# Editing a minibinder against a KTSC domain-containing protein

Target sequence: MAAIVYFHRVSESVEFVEYEFGEDPGEFVRRMMMDKASCTSAVRDGRVDYTFLKASRKINAVRAQRGEWPERGMSAS

Starting binder sequence: QLSLEEEIKKTLKRIKKLFKSKKSPKEMHSIVAKLISAFVKRTGIDSQELAQEFYNAFQQELNPDGIPEEFEEIFFKALEEVAQQ

Predicted starting complex, target first:
């Protein structure tokens, strides 16, 4: 069964964009910080799991496709 | 005398080559997890940190059109497995 990961932008600066994310659209309890220049990300809780990896990858894919960091979105596997 | 970064990139090249093989998804998952786990054991670096470094290197080498989604999923699941060690 496919897992769905949701994300929402919570802040943006010159160098970074921050997202909250999770598997429940009503509960964005986890945070990541995206480095705009390298397109690498760090998850605040230090847990490198599938949910984080899917969210980070989708955010970067949308940015590459649209030229803008997404305000919100989702990824299904 | 390769640096950690260079060894990670070398390992990623082996993993990308593996995705071109005719191995099953289960076999590929096992091999990828084993290759990355060997790094954890050899270096003594925290497994979460190494999984993050492998993802960072994967993302920076990235051409999304160059890696099928199913292989990406195999790689991410293997990273998750290693990170939990």
């Amino acid at each position: 069964m496919a897992a769905i990961v949701y994300f929402h932008r919570v802040s943006e600066s010159v160098e970074f964009v921050e997202y909250e994310f999770g598997e429940d659209p009503g509960e964005f309890v986890r945070r990541m910080m995206m480095d705009k220049a390298s397109c690498t990300s760090a998850v605040r809780d230090g847990r490198v799991d599938y949910t984080f990896l899917k969210a980070s990858r989708k955010i970067n894919a949308v940015r590459a496709q649209r030229g803008e960091w997404p305000e919100r979105g989702m990824s299904a596997s | 005398q390769l640096s950690l970064e260079e060894e990670i990139k070398k390992t990623l090249k082996r993993i990308k080559k593996l995705f071109k093989s005719k191995k099953s998804p289960k076999e590929m998952h096992s091999i990828v997890a084993k290759l990355i786990s060997a790094f954890v054991k050899r270096t003594g670096i925290d497994s979460q940190e190494l999984a993050q470094e492998f993802y960072n290197a994967f993302q920076q080498e990235l051409n999304p059109d160059g890696i099928p989604e199913e292989f990406e999923e195999i790689f991410f699941k293997a990273l998750e497995e290693v990170a939990q060690q």

Every structure and outcome described here was computed, and none was measured.

## Lysine in place of Glu69, threonine in place of Glu72

These edits to the binder's fourth helix made it a poorer predicted binder, and the starting design remained the incumbent. Thr72 still touched the target's Arg57 but could not keep glutamate's salt bridge to it. Glu69 had grazed the target's Lys54 and Ala76, whereas Lys69 made no lasting contact. Removing negative charge near basic target residues probably hurt, though either edit could have been responsible.

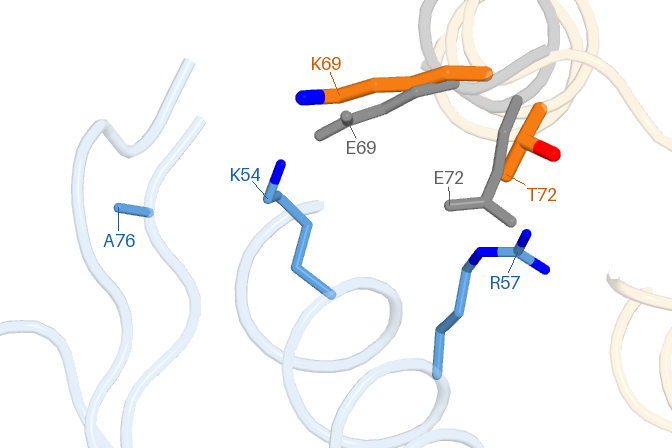
Thr72 and Lys69 near the target's Lys54, Arg57 and Ala76, with old side chains gray, new ones orange and target residues blue. In every panel, a dashed line is a polar contact in that particular model; the text follows the consensus of the predictions, so the two can differ.

## Phenylalanine in place of Tyr55

Predicted affinity was essentially unchanged, so tyrosine stayed. From the binder's third helix, Tyr55 had hydrogen-bonded to the target's Ser56 and Arg57 backbone. Phenylalanine lost those bonds but still lay against the target's Leu53 and Ser56 and also reached its Phe52, while the binder's Ala51 left the target's Val48. The ring seemed to matter more than the hydroxyl.

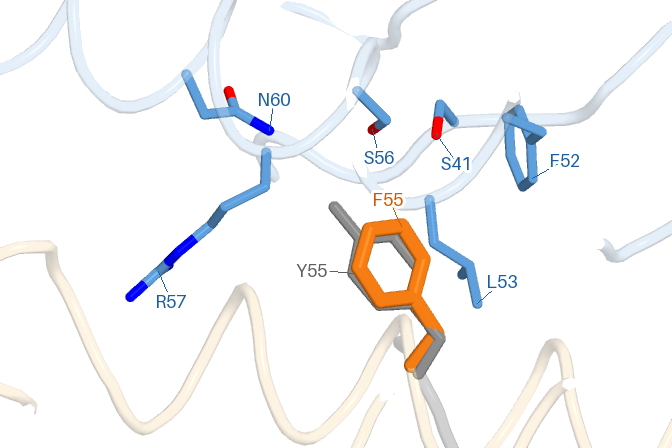
Phenylalanine in place of Tyr55, beside the target's Phe52, Leu53, Ser56 and Arg57.

## Glutamate in place of Asn63, alanine in place of Glu80

The variant ranked level with the incumbent and was not kept. In a binder loop, Glu63 brushed the target's Arg57, Asn60 and Ala64, where asparagine had made no regular contact. On the fourth helix, Ala80 still touched the target's Asp49 and Tyr50. It removed a like charge near Asp49 but also a hydrogen bond to the Tyr50 backbone, effects that may have cancelled.

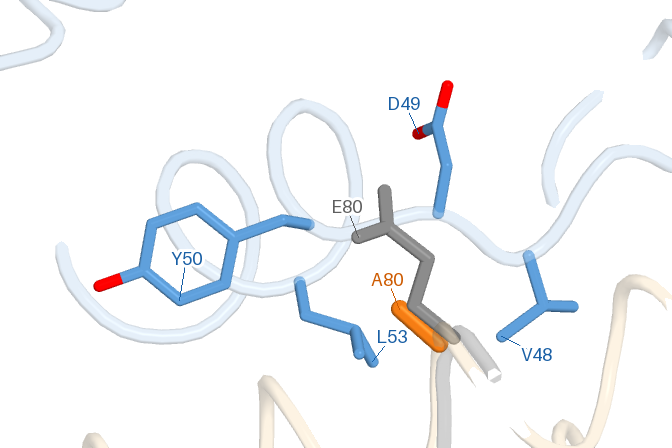
Alanine in place of Glu80, beside the target's Asp49 and Tyr50.

## Isoleucine in place of Gln48, glutamine in place of Glu72

Predicted affinity fell sharply, and the pair was discarded. The binder could no longer be placed reliably, so its new contacts were unknown. Isoleucine's side chain could not have repeated Gln48's hydrogen bond to the backbone of the target's Val48, and neutral Gln72 could not have formed a salt bridge with the target's Arg57.

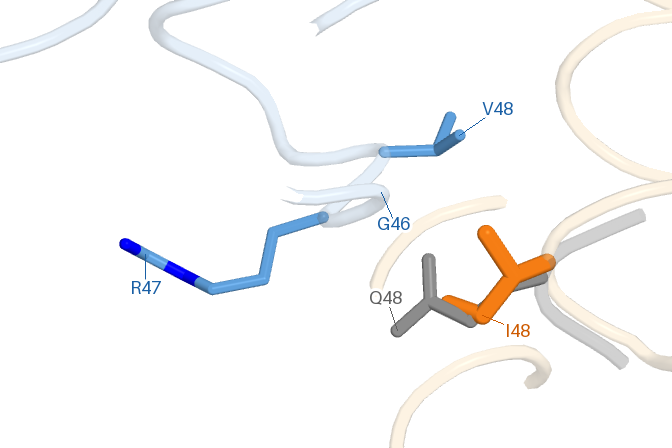
Isoleucine in place of Gln48, laid onto the earlier pose near the target's Gly46, Arg47 and Val48.

## Tyrosine in place of Phe76, tryptophan in place of Lys77

This variant ranked far worse and was dropped. The binder's Phe76 had nestled among the target's Tyr50, Leu53, Lys54 and Arg57; tyrosine kept all but Lys54. Trp77 retained lysine's contact with the target's Tyr50 and reached its Met1. Crowding by the larger side chains was possible, but these modest contact changes did not explain so large a fall.

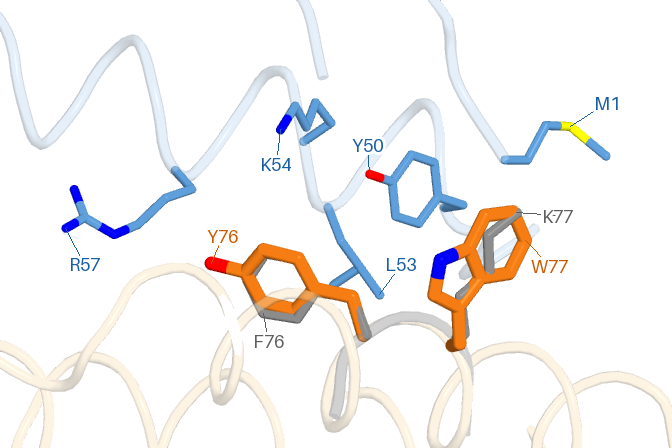
Tyr76 and Trp77 with the target's Met1, Tyr50, Leu53, Lys54 and Arg57.

## Tyrosine in place of Phe58, aspartate in place of Glu73

Predicted affinity rose, and this variant became the incumbent. On the fourth helix, Glu73 had only skimmed the target's Tyr50, Lys54 and Ser77. The shorter aspartate settled against Tyr50, hydrogen-bonded to it and formed a salt bridge with Lys54. On the third helix, Tyr58 gave up phenylalanine's contact with the target's Arg57. The contacts pointed to Asp73, although this comparison could not separate the edits.

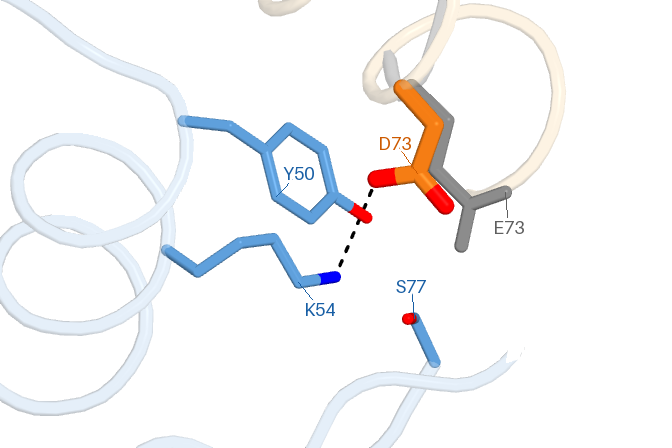
Aspartate in place of Glu73, with the target's Tyr50, Lys54 and Ser77.

## Glutamate in place of Asp73

Restoring glutamate was predicted to weaken binding, so Asp73 stayed. Glu73 still touched the target's Tyr50 but lost the hydrogen bond to it and the salt bridge to the target's Lys54. With the charge unchanged, this single edit isolated a preference for aspartate: an extra methylene apparently put the carboxylate out of position.

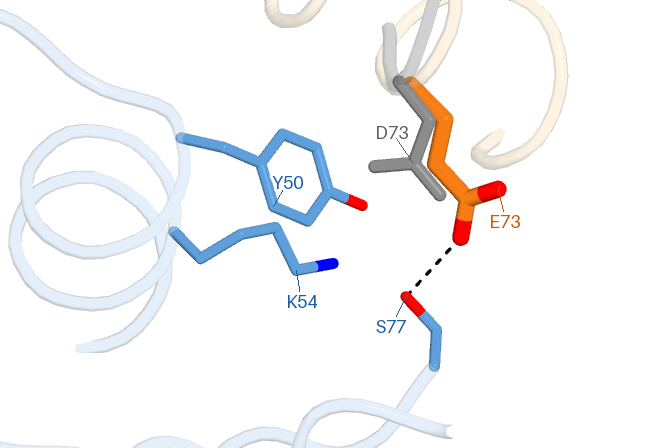
Glutamate in place of Asp73, with the target's Tyr50, Lys54 and Ser77.

## Leucine in place of Gln52

The variant was a better predicted binder and took over as the incumbent, carrying Tyr58 and Asp73 with it. Like glutamine, this third-helix leucine lay against the target's Val48 and Phe52, a nonpolar patch that plausibly preferred a hydrocarbon side chain. Glutamine's hydrogen bond to the backbone of the target's Ser41 disappeared, but the binder's Asn56 now bonded to that backbone instead.

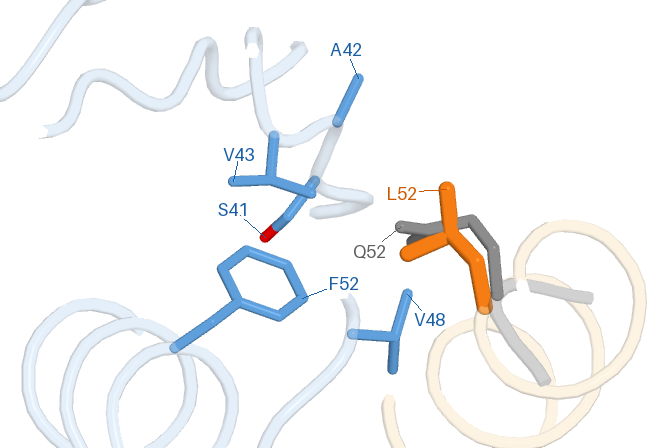
Leucine in place of Gln52, near the target's Ser41, Val48 and Phe52.

## Leucine in place of Asn56, phenylalanine in place of Asp73

Together these edits ranked far worse, gave no dependable binding arrangement and were rejected. The binder's Asn56 had touched the target's Thr40 and bonded to its Ser41 backbone, while Asp73 had engaged the target's Tyr50 and Lys54. Neither nonpolar replacement could supply such hydrogen bonds or a salt bridge, which probably weakened both sites.

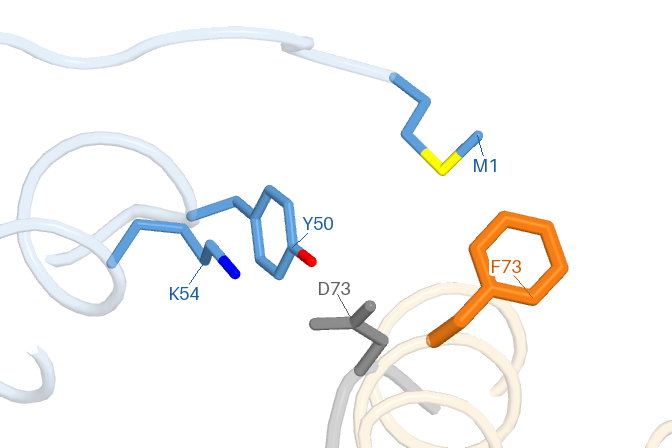
Phenylalanine in place of Asp73, with the target's Met1, Tyr50 and Lys54.

## Alanine in place of Leu62

The ranking hardly moved, and the incumbent stood. Leu62, on the third helix, had made no persistent target contact. The Ala62 backbone hydrogen-bonded to the target's Arg57, as did the binder's Gln59 and Asn63, and Asn63 also met the target's Ala64. However, the binder's Pro64 lost its contact with Arg57 and Asp65 lost its salt bridge there. The arginine seemed to have traded partners without net benefit.

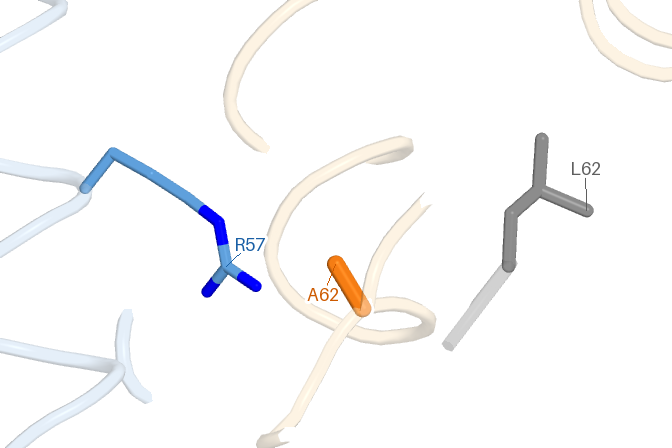
Alanine in place of Leu62 near the target's Arg57, with the old binder laid onto the new pose.

## Lysine in place of Gln48, methionine in place of Glu72

The result was a much poorer predicted binder with an uncertain placement, and it was set aside. The binder's Gln48 had rested on the target's Arg47 and bonded to its Val48 backbone, so lysine may have brought an unwelcome positive charge near that arginine. Met72 had no charge to pair with the target's Arg57. Either edit might have caused the fall.

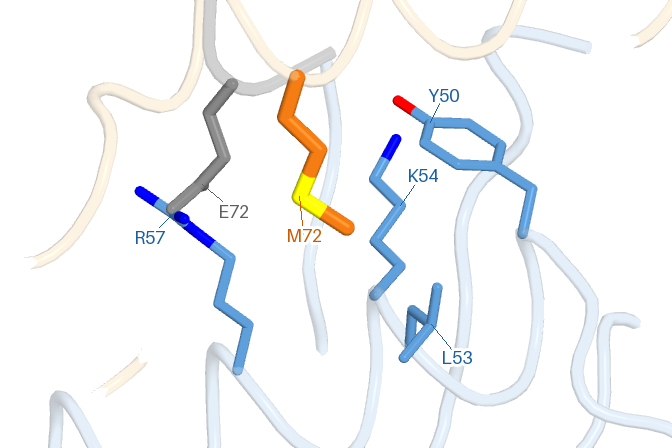
Methionine in place of Glu72, with the target's Tyr50, Leu53, Lys54 and Arg57.

## Glutamine in place of Tyr58, isoleucine in place of Glu80

Predicted affinity fell, and neither edit was kept. Tyr58 had been at most in glancing contact with the target's Arg57, and Gln58 held no contact. Ile80 touched the target's Asp49, Tyr50 and now Leu53, but lost the bond to the Tyr50 backbone. The binder's Tyr55 reached the target's Phe52, and Gln59 switched from touching the target's Asn60 to hydrogen-bonding with it, while the binder's Pro64 and Asp65 left Arg57. These mixed changes offered no clear cause.

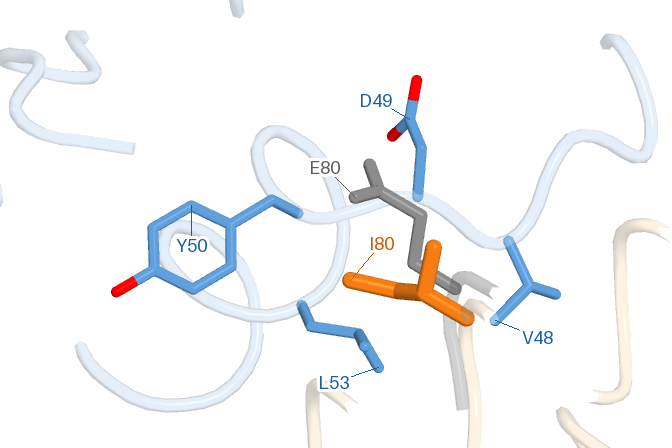
Isoleucine in place of Glu80, beside the target's Asp49, Tyr50 and Leu53.

## Glycine in place of Pro64

This loop edit left predicted binding about the same and was not adopted. Glycine lost proline's contact with the target's Arg57, and the binder's Asp65 lost its salt bridge there. The binder's Gln59 and Leu62 engaged the arginine instead, again suggesting that the contacts in and near this loop were interchangeable.

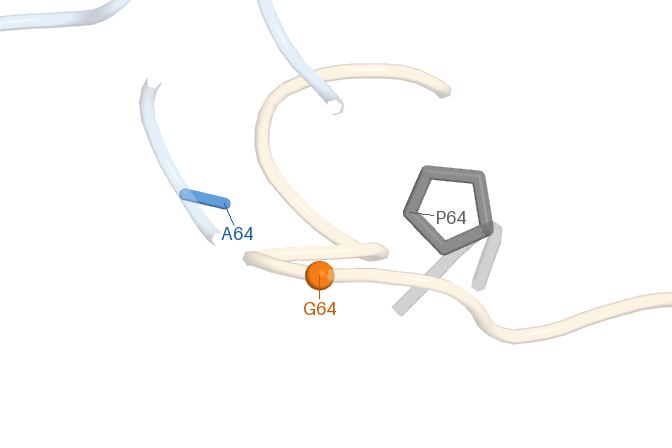
Glycine in place of Pro64 near the target's Ala64, with the old binder laid onto the new pose.

## Valine in place of Tyr55, aspartate in place of Leu79

The variant ranked far below the incumbent, which was retained, and it sat on the target differently. Val55 touched only the target's Leu53, losing tyrosine's interactions with the target's Ser56 and Arg57. Leu79, on the fourth helix, had also covered Leu53, but aspartate merely grazed the target's Tyr50. Shrinking one nonpolar partner of Leu53 and charging another probably undermined the original fit.

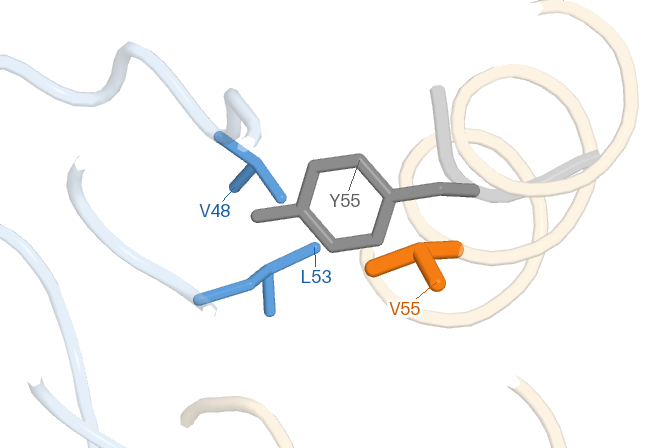
Valine in place of Tyr55 near the target's Val48 and Leu53, with the old binder laid onto the new pose.

## Aspartate in place of Asn56, aspartate in place of Glu80

These edits were predicted to weaken binding greatly and were dropped; no trustworthy arrangement emerged. Asp56 lacked the amide donor with which asparagine may have bonded to the backbone of the target's Ser41. Asp80 kept a negative charge, potentially still near the target's Asp49, with less reach toward its Tyr50 backbone. Both explanations remained conjectural.

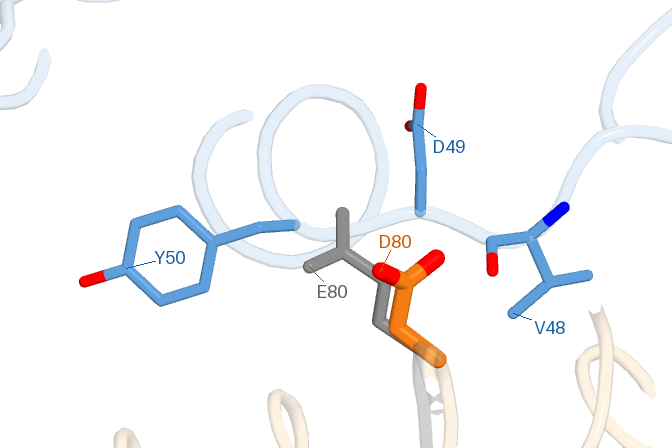
Aspartate in place of Glu80, laid onto the earlier pose near the target's Val48, Asp49 and Tyr50.

## Tryptophan in place of Tyr55, leucine in place of Phe76

Predicted affinity dropped steeply, leaving the incumbent in place. Trp55 touched the target's Phe52, Leu53 and Arg57 and still hydrogen-bonded to its Ser56, though no longer to the Arg57 backbone. Leu76 kept the target's Tyr50, Leu53 and Lys54 but lost Arg57. The binder's Gln59 exchanged packing for a hydrogen bond at the target's Asn60. So much contact survived that a poorer fit of shapes was only a tentative explanation.

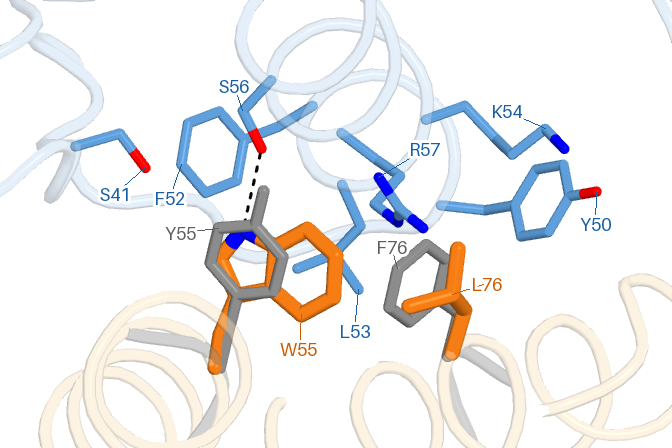
Trp55 and Leu76 among the target's Tyr50, Phe52, Leu53, Lys54, Ser56 and Arg57.

## Leucine in place of Glu72, leucine in place of Lys77

The pair made a far poorer predicted binder and was rejected. Leu72 touched the target's Arg57 without a salt bridge, and Leu77 lost lysine's contact with the target's Tyr50. The binder's Pro64 and Asp65 also let go of Arg57. Every variant lacking Glu72 had fared worse, suggesting that its charge mattered, although each carried a second edit.

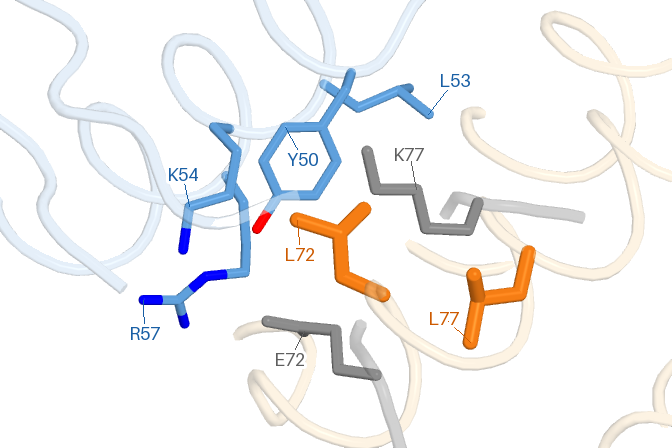
Leu72 and Leu77 with the target's Tyr50, Leu53, Lys54 and Arg57.

## Lysine in place of Leu52, tyrosine in place of Glu80

This combination ranked much worse, could not be positioned with confidence and was discarded. Lysine put a charge where leucine had met the target's nonpolar Val48 and Phe52. Tyrosine put a bulky ring where glutamate had fitted against the target's Asp49 and Tyr50. Either mismatch could have been enough.

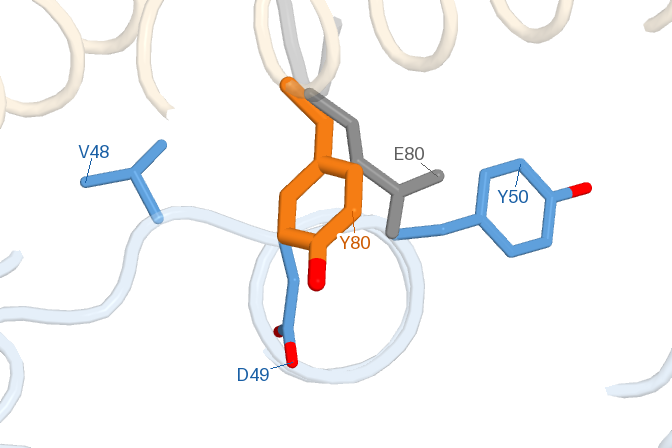
Tyrosine in place of Glu80, laid onto the earlier pose near the target's Val48, Asp49 and Tyr50.

## Glutamate in place of Phe76, leucine in place of Glu80

Predicted affinity fell a long way, and the incumbent held. Glu76 kept the target's Leu53 and Arg57 but lost its Tyr50 and Lys54. Leu80 added contact with Leu53 while losing the bond to the Tyr50 backbone. The binder's Ala51, Gln59 and Pro64 also lost contacts. Both Glu76 and the binder's Asp73 formed new salt bridges with Arg57, but these apparently could not make up for the lost packing.

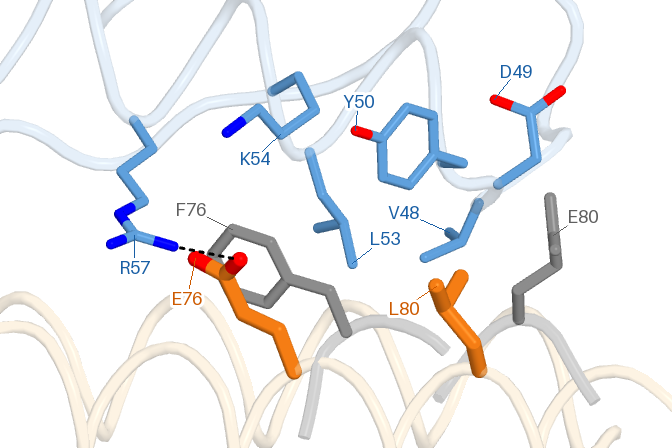
Glu76 and Leu80 with the target's Asp49, Tyr50, Leu53, Lys54 and Arg57.

## The final design

The best design carried leucine in place of Gln52, tyrosine in place of Phe58 and aspartate in place of Glu73. It ranked far better than the start, and its interface was predicted with confidence.

Final binder sequence: QLSLEEEIKKTLKRIKKLFKSKKSPKEMHSIVAKLISAFVKRTGIDSQELALEFYNAYQQELNPDGIPEEFEDIFFKALEEVAQQ

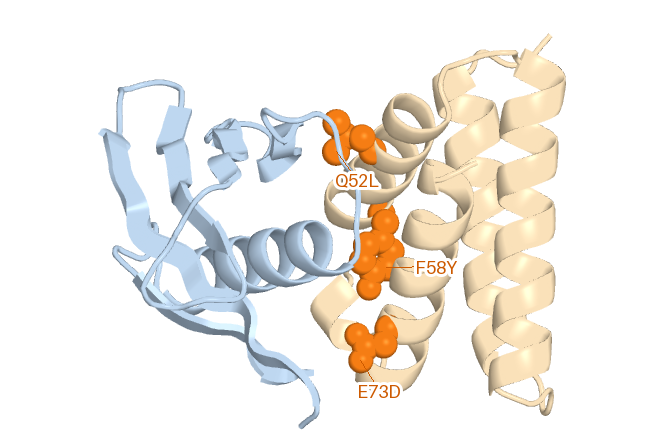
The final complex, with the target pale blue, the binder pale orange and side chains that differ from the start as orange spheres.

## What the target wanted from a binder

The predictions favored a nonpolar center on the binder's third and fourth helices: Leu52 against the target's Val48 and Phe52, with a tyrosine or phenylalanine at 55, Phe76 and Leu79 around the target's Leu53. Beside that center they favored well-placed acids, namely aspartate rather than glutamate at 73 for the target's Tyr50 and Lys54, and Glu72 for its Arg57. The binder's Gln48 and Asn56 supplied hydrogen bonds to the target's backbone, and Lys77 rested on its Tyr50.

Single edits supported the preferences at binder positions 52 and 73 and the tolerance of phenylalanine at 55. The other preferences came from paired edits and were less certain, and Tyr58 had no demonstrated benefit of its own. Binder positions 62 to 64 accepted the changes tried, and position 80 accepted alanine in one pair, all without gain.

The predictions argued against charging the nonpolar center, reshaping its aromatic rings, or replacing the binder's acids at 72 and 73 and its backbone-binding amides. Extra contacts alone did not ensure a better predicted binder.